Nanobody substitutions against a DUF721 domain-containing protein

The target, a DUF721 domain-containing protein from a Cytophagales bacterium: MAFGRNSKPTYRKSVAVTAGDAIAELLKLYQLEGKFNETFVVANWEKIMGKTISSRTEKIFFKDKLMFLKLSSSPLKKDMMLSKQTIIDLINKEAGAKVVEDVVFL

The starting nanobody (VHH): EVQLVESGGGLVQAGESLRLSCAASGSVTAILDEGWYRQPPGKQREGVAAILLHIIPHYAESVKGRFAISKANAKNTVYLQMNSLRPEDTAVYYCKVETSDGDYWGQGTQVTVSS

Here is the predicted structure of the unmutated complex.
């Protein structure tokens, strides 16, 4: 025991976390994971969507779980709007989390 | 690595139809986009039709309503149905696939539409 003392902190506090502290840490992780997942989608946009869509993407950003997307091609925009839900499902699958609830075409 | 085999080109009269086929083999699970390009005589290669993200058809304005792209997933084959052909559709047609590792092109098939 005392010898283990120098070697290992007693479990000093594996048990010190309150329910309030645990809830706060979970909320913080959710916010950080949300921002990380959005950054992942933007950083990997070409890999997820392919060169045709990525080369015609002028602007992409998030507000909450809405993805705002500005395309330089009106015909492409129209075709993508017709398949909006498929696009949402693909992005969330590639991110491994529900990053996008809806896409707003600018 | 993906190998592409094109077929279905030829000489037809204006107003007739042709169907092009592009059979893909090799690392086909890596394919993101599949499509058709064409190079008219003396002009630059231009996009014709594509299936984006495996499901979203997209067409050049000049062929929309006349051409239809489709895929038979079990055969890894992409088709281009070309209806109401016009002399200006005369070109070498190329199949292209985009993968995570790079783009692959077919050898091209000649389509000639006479008046």
């Amino acid at each position: 025991m005392a010898f283990g003392r120098n070697s290992k902190p007693t479990y000093r506090k594996s048990v010190a976390v309150t329910a309030g502290d645990a809830i706060a840490e979970l909320l913080k992780l959710y916010q950080l994971e949300g921002k990380f997942n959005e950054t992942f989608v933007v950083a990997n946009w070409e890999k997820i969507m392919g060169k045709t869509i990525s080369s015609r993407t002028e602007k992409i950003f998030f507000k909450d779980k809405l993805m705002f997307l500005k395309l330089s091609s009106s015909p492409l925009k129209k075709d993508m709007m017709l398949s909006k839900q498929t696009i949402i499902d693909l992005i969330n699958k590639e991110a491994g989390a529900k990053v996008v609830e809806d896409v707003v075409f600018l | 690595e993906v190998q592409l085999v094109e077929s279905g080109g030829g000489l037809v009269q204006a107003g007739e139809s042709l169907r092009l086929s592009c059979a893909a083999s090799g690392s086909v699970t890596a394919i993101l986009d599949e499509g058709w390009y064409r190079q008219p005589p003396g002009k630059q290669r231009e996009g014709v039709a594509a299936i984006l993200l495996h499901i979203i058809p997209h067409y050049a304005e000049s062929v929309k309503g006349r051409f239809a792209i489709s895929k038979a997933n079990a055969k890894n084959t992409v088709y281009l149905q070309m209806n109401s052909l016009r002399p200006e559709d005369t070109a070498v047609y190329y199949c292209k696939v985009e993968t995570s590792d790079g783009d692959y092109w077919g050898q091209g098939t000649q389509v000639t539409v006479s008046s």

The site is mostly helical and takes in target residues Glu46 through Ile53, along with Pro75, Leu76, Asp79, Met80, Ser83, Thr86, Ile87 and Leu90. All structures and binding effects here come from a model, and experiments might show something different.

Numbering is sequential along each chain, with no antibody scheme. Every substitution is in the binder, and each design is built on and compared with the reference, the best design so far. The first reference is the starting nanobody, which has no reliable placement on the target.

What does Asp103→Thr do in CDR3?

Prediction: Predicted affinity decreases. The loop loses a negative charge, but neither version has a dependable pose, so contacts cannot explain the result.

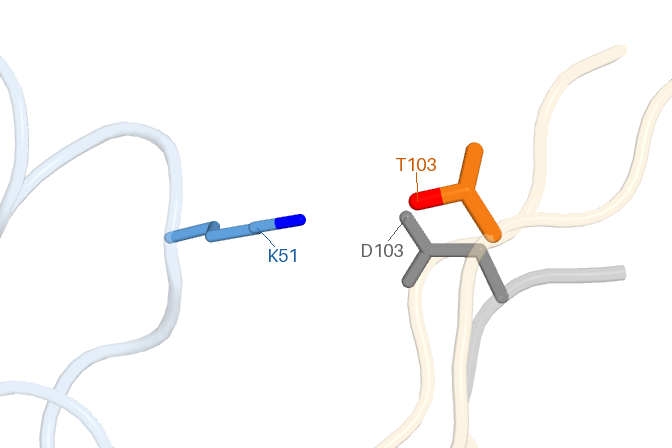
Asp103→Thr near target Lys51, with the old side chain gray, the new one orange and the target's residues blue. The close-ups each come from a single predicted structure, whose polar contacts are dashed; the description keeps to bonds found in a majority of the models.

How does Asp33→Thr/Leu52→Asp/Ile56→Lys fare across CDR1 and CDR2?

Prediction: It is inferior by the score. CDR1 loses an acid while two hydrophobic CDR2 residues become charged. The pose remains uncertain, and the effects cannot be separated.

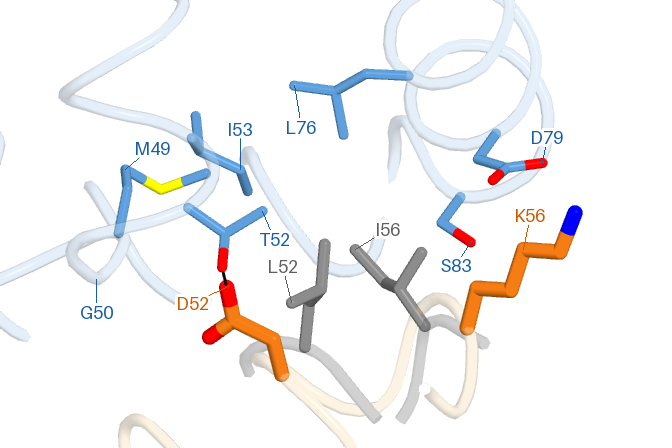
Leu52→Asp/Ile56→Lys with target Thr52, Ile53, Leu76, Asp79 and Ser83.

What follows from Tyr59→Ala in CDR2?

Prediction: Predicted affinity is essentially unchanged, and the reference stays. The aromatic ring appears dispensable at this stage, though neither design is reliably placed.

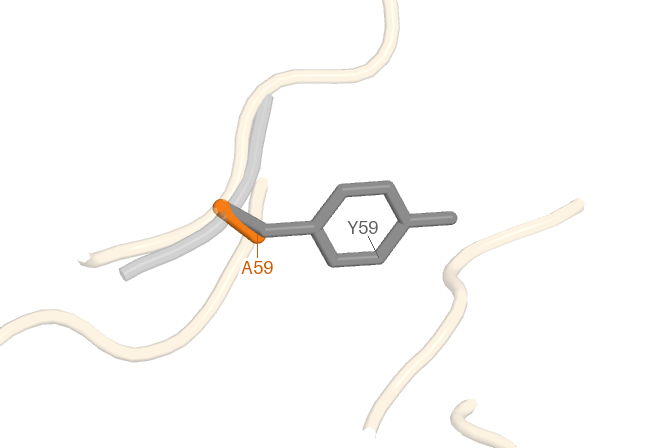
Tyr59→Ala, with no target residue close enough to draw.

What about Leu52→Met/Ile56→Trp/Pro57→Ser, all in CDR2?

Prediction: This combination is inferior by the score. Added bulk or a looser backbone without proline could be responsible, but there is no trustworthy pose to check.

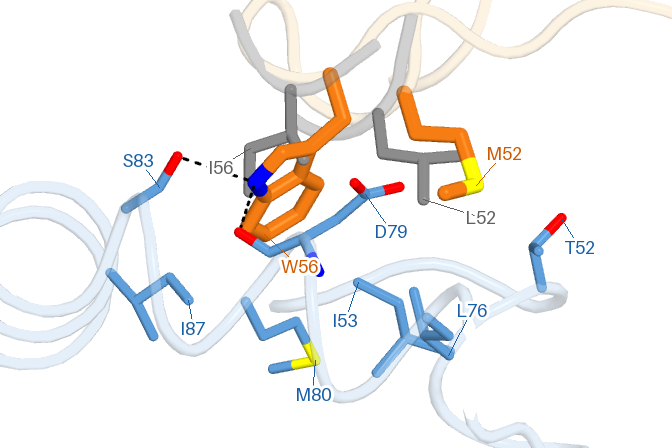
Leu52→Met/Ile56→Trp with target Thr52, Ile53, Leu76, Asp79, Ser83 and Ile87.

How does Asp33→Glu in CDR1 compare?

Prediction: Predicted affinity increases, and this design becomes the reference. The nanobody now takes a defined pose, with its Glu33 hydrogen bonding to target Thr52. Since the charge is the same, the extra methylene probably gives the carboxylate the reach it needs.

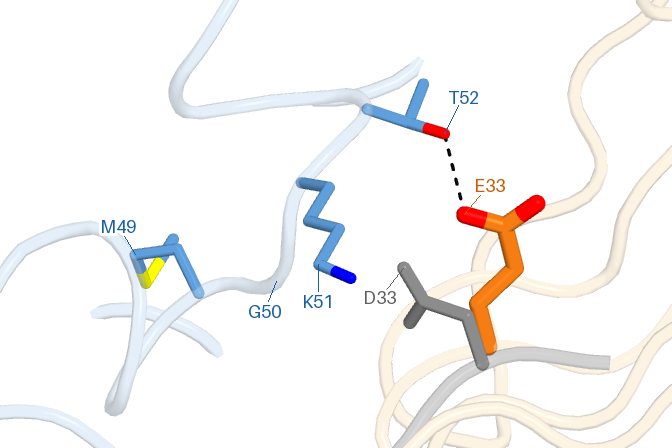
Asp33→Glu beside target Met49, Gly50, Lys51 and Thr52.

What happens with Leu32→Tyr, next door in CDR1?

Prediction: The design is inferior by the score. Leucine rests against target Gly50. Tyrosine keeps that contact, lies against target Lys47 and hydrogen bonds to its backbone. These added contacts do not explain the loss.

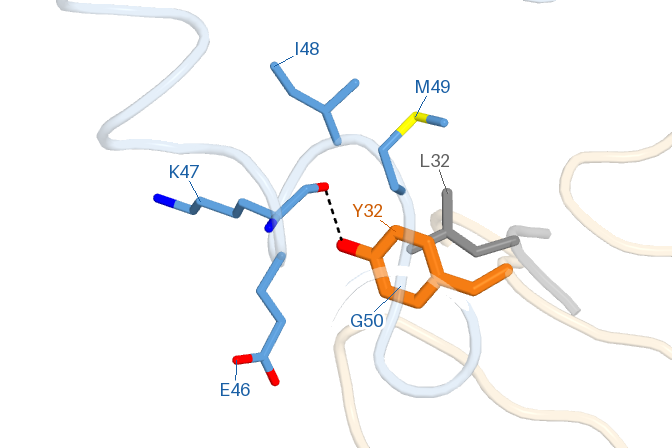
Leu32→Tyr beside target residues Glu46 through Gly50.

What is the effect of Ile56→Val/Tyr59→Ala/Glu98→Leu in CDR2 and CDR3?

Prediction: Predicted affinity decreases sharply, and the pose becomes uncertain. In the reference, Ile56 sits against target Asp79, Ser83 and Ile87, while Tyr59 only grazes that aspartate. Binder Glu98 lies along target Gly50 and Lys51, making a hydrogen bond to the lysine's backbone that a leucine side chain cannot form. That may contribute, but this design isolates no single cause.

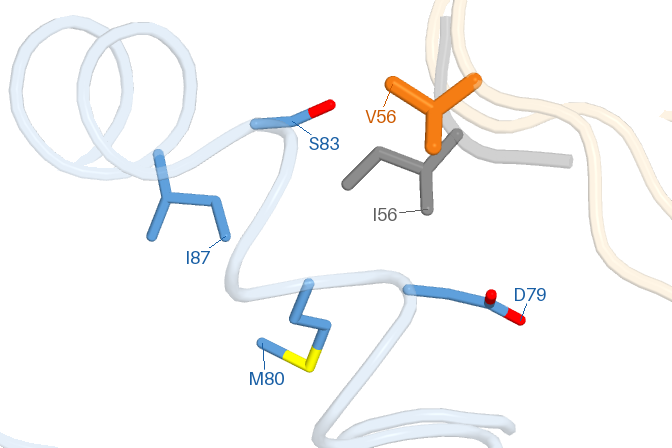
Ile56→Val, overlaid on the reference pose, with target Asp79, Met80, Ser83 and Ile87.

How does Glu33→Ser/Leu52→Val/Asp103→Glu, one substitution per CDR, turn out?

Prediction: It is far inferior by the score, with no reliable placement. In the reference, Glu33 hydrogen bonds to target Thr52, Leu52 nestles against target Thr52 and Ile53, and Asp103 forms a salt bridge with target Lys51. Changing side-chain length could disturb any of these.

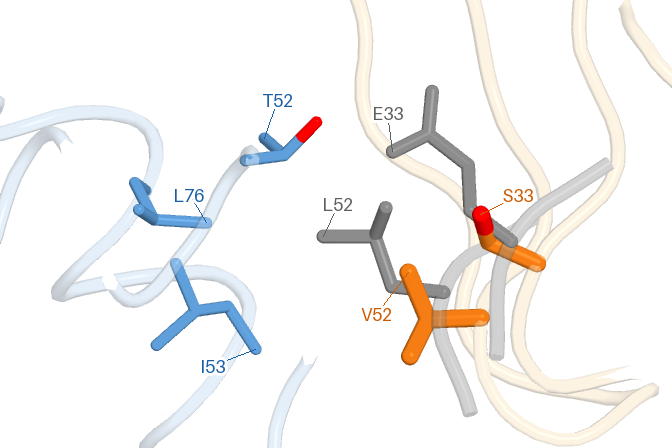
Glu33→Ser/Leu52→Val, overlaid on the reference pose, with target Thr52, Ile53 and Leu76.

What does Ile55→Thr do in CDR2?

Prediction: Predicted affinity increases greatly, and Thr55 joins Glu33 in the new reference. Isoleucine presses against target Thr86, whereas threonine only brushes it. A smaller, hydroxyl-bearing side chain may sit more comfortably beside this polar helix residue, even with less contact.

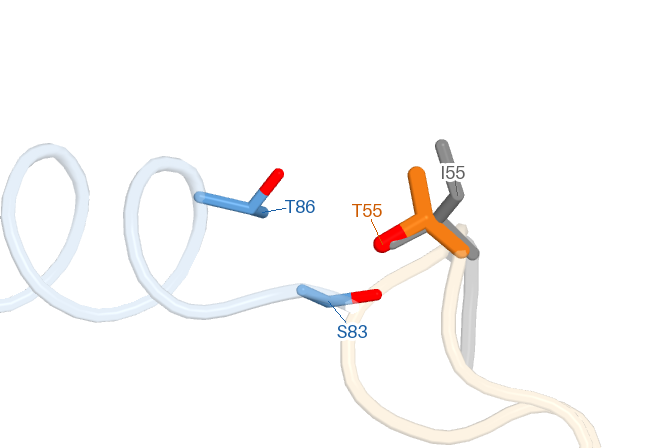
Ile55→Thr beside target Ser83 and Thr86.

And Thr55→Ser at the same position?

Prediction: The two are about level by the score, so Thr55 stays. Both make only glancing contact with target Thr86, suggesting that threonine's methyl group adds little.

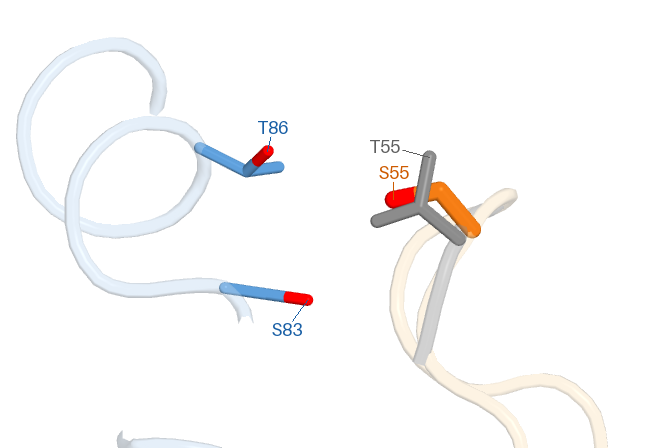
Thr55→Ser beside target Ser83 and Thr86.

What comes of Ile56→Thr, one residue along?

Prediction: Predicted affinity decreases steeply, and the pose is no longer dependable. Isoleucine lies across target Asp79, Ser83 and Ile87, on successive helical turns. Threonine keeps the branching but is shorter and polar, which probably suits this packing site poorly.

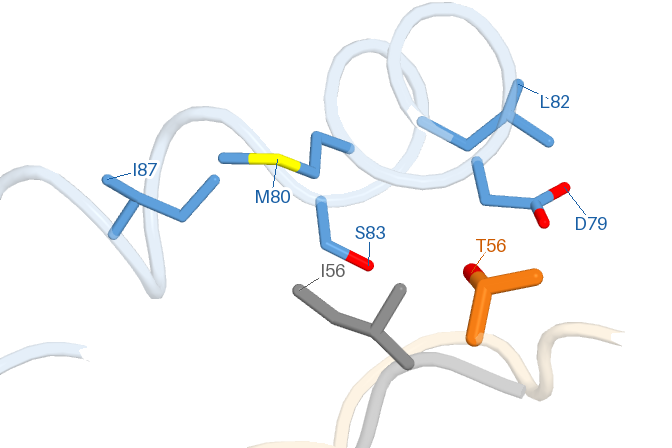
Ile56→Thr, overlaid on the reference pose, with target Asp79, Met80, Leu82, Ser83 and Ile87.

How does His58→Glu in CDR2 fare?

Prediction: By the score, it is far inferior. Histidine rests on target Pro75 and Leu76 and hydrogen bonds to target Asp79. Glutamate keeps the leucine contact and gains a salt bridge to target Arg56, but brings its negative charge close to the aspartate. Repulsion and the lost ring contacts likely outweigh the new bridge.

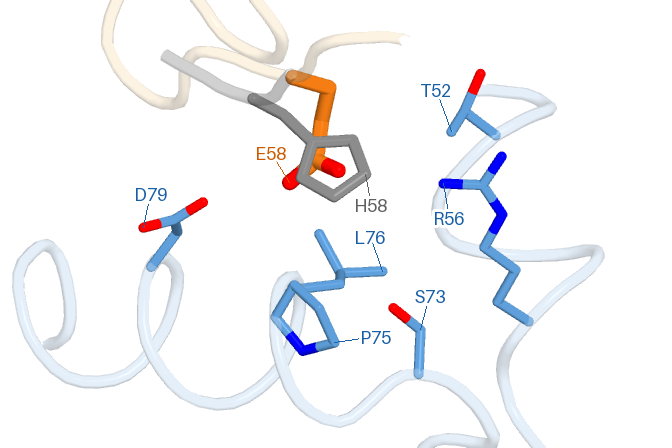
His58→Glu among target Arg56, Pro75, Leu76 and Asp79.

What if the substitution is His58→Asn?

Prediction: There is again a large decrease in predicted affinity. Asparagine merely skims target Thr52, Leu76 and Asp79, without histidine's packing or hydrogen bond. Because it is neutral, losing those interactions appears costly even without charge repulsion.

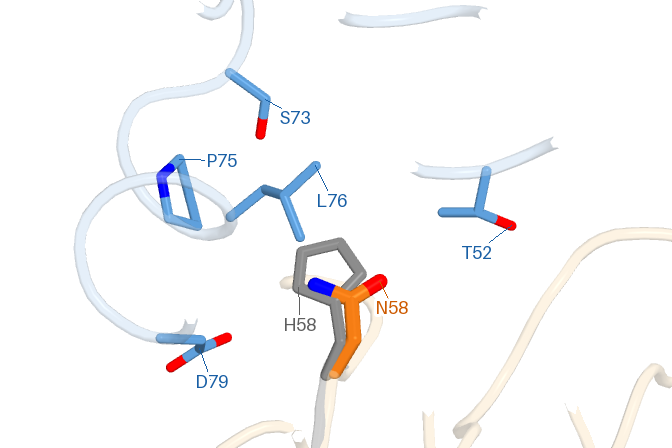
His58→Asn among target Thr52, Pro75, Leu76 and Asp79.

What happens with Thr55→Asn in CDR2?

Prediction: The design is far inferior by the score and has no settled pose. Threonine's faint contact with target Thr86 does not explain so large a loss. With serine tolerated and isoleucine disfavored, small size may matter here more than polarity alone.

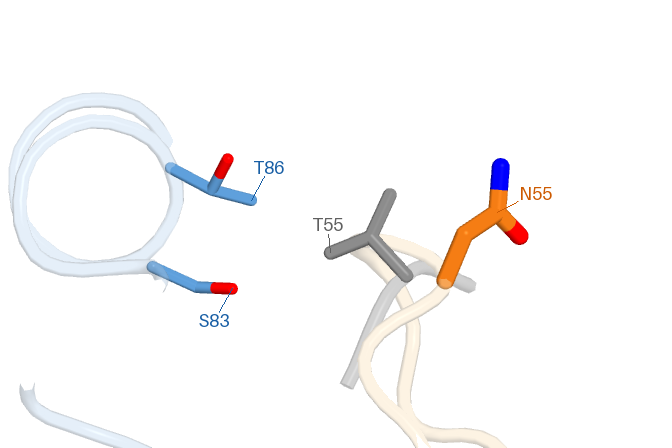
Thr55→Asn, overlaid on the reference pose, with target Ser83 and Thr86.

What does Ile56→Val do on its own?

Prediction: Predicted affinity decreases. Valine still meets target Asp79 and Ile87 but loses isoleucine's packing against target Ser83. It costs less than the similarly sized threonine, suggesting that both length and hydrophobicity count.

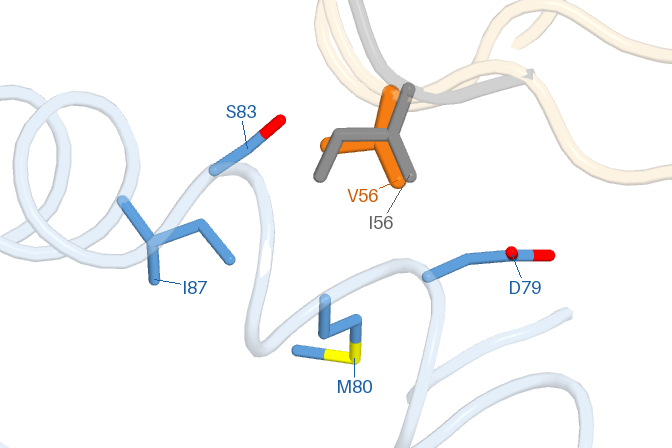
Ile56→Val beside target Asp79, Met80, Ser83 and Ile87.

How does Val28→Ile/His54→Lys/Gly102→Asn, spanning all three CDRs, compare?

Prediction: It is superior by the score, and all three substitutions enter the reference. None of these positions touches the target consistently, before or after, so contacts do not explain the gain. An effect on loop shape or overall charge is possible, but no one substitution can take the credit.

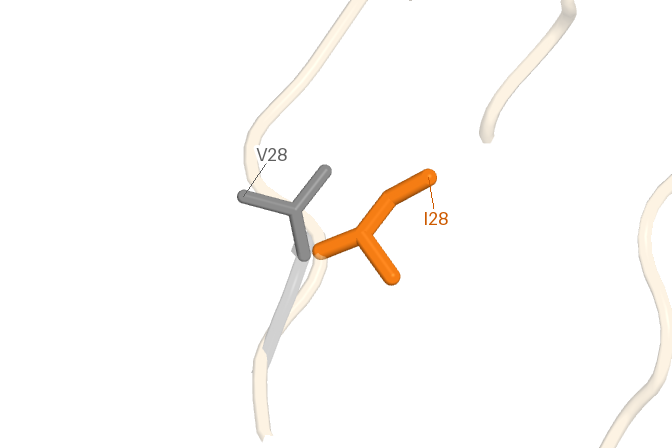
Val28→Ile, with no target residue close enough to draw.

What follows from Leu52→Phe/Thr55→Arg/Glu98→Arg in CDR2 and CDR3?

Prediction: Predicted affinity decreases greatly, and placement becomes unreliable. In the reference, Leu52 fits against target Thr52 and Ile53, Thr55 grazes target Ser83 and Thr86, and Glu98 contacts target Gly50 and Lys51, hydrogen bonding to the latter's backbone. All three replacements are larger, and one reverses the charge beside that lysine, so crowding and repulsion are both plausible.

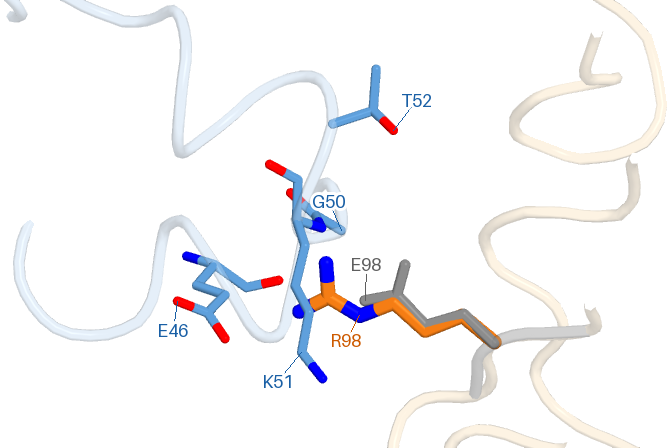
Glu98→Arg, overlaid on the reference pose, with target Glu46, Gly50, Lys51 and Thr52.

What is the effect of Ser100→Asp in CDR3?

Prediction: The result is far inferior by the score, with an uncertain pose. Serine is linked to target Lys47 by a backbone hydrogen bond. An acid might seem suited to a neighboring lysine, but it may instead disturb the loop, which already carries Glu98, Asp101 and Asp103.

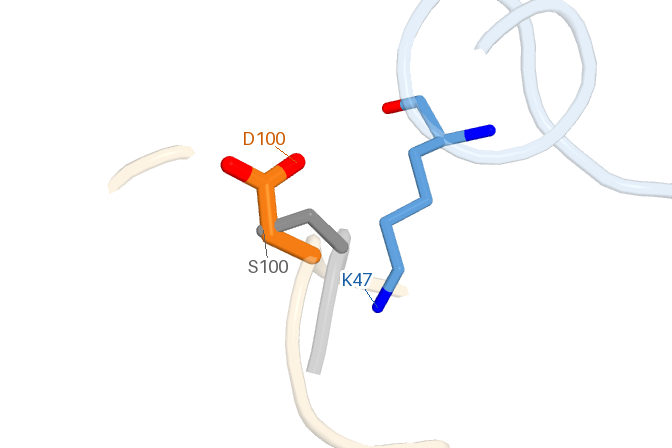
Ser100→Asp, overlaid on the reference pose, with target Lys47.

The best design overall carries Val28→Ile/Asp33→Glu/His54→Lys/Ile55→Thr/Gly102→Asn. It is far superior to the start by the score, and its interface is modelled with confidence.

Its sequence: EVQLVESGGGLVQAGESLRLSCAASGSITAILEEGWYRQPPGKQREGVAAILLKTIPHYAESVKGRFAISKANAKNTVYLQMNSLRPEDTAVYYCKVETSDNDYWGQGTQVTVSS

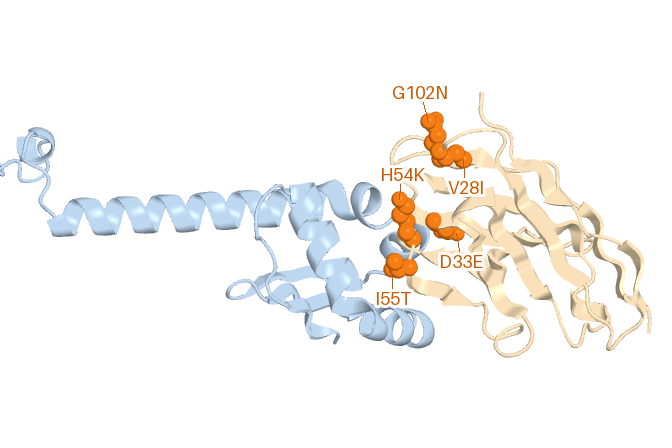
The whole final complex, with the target pale blue, the binder pale orange and side chains that differ from the start as orange spheres.

The predictions favor a binder that lays aliphatic side chains against the target: Leu32 on target Gly50, Leu52 on target Thr52 and Ile53, Leu53 on target Met49, Ile53 and Leu90, and Ile56 along target Asp79, Ser83 and Ile87. Histidine is preferred at binder position 58, where it combines packing on target Pro75 and Leu76 with a hydrogen bond to target Asp79. Framework Glu61 also meets that proline, though it and binder Leu53 are untested.

Around this packing, the favored polar contacts are Glu33 to target Thr52, Glu98 and Asp103 to target Lys51, and Ser100 to target Lys47. Binder position 55 does best with a small hydroxyl side chain, either threonine or serine. The predictions argue against tyrosine at binder position 32, the shorter aspartate at 33, larger residues at 55, shorter or polar ones at 56, glutamate or asparagine at 58, and aspartate at 100.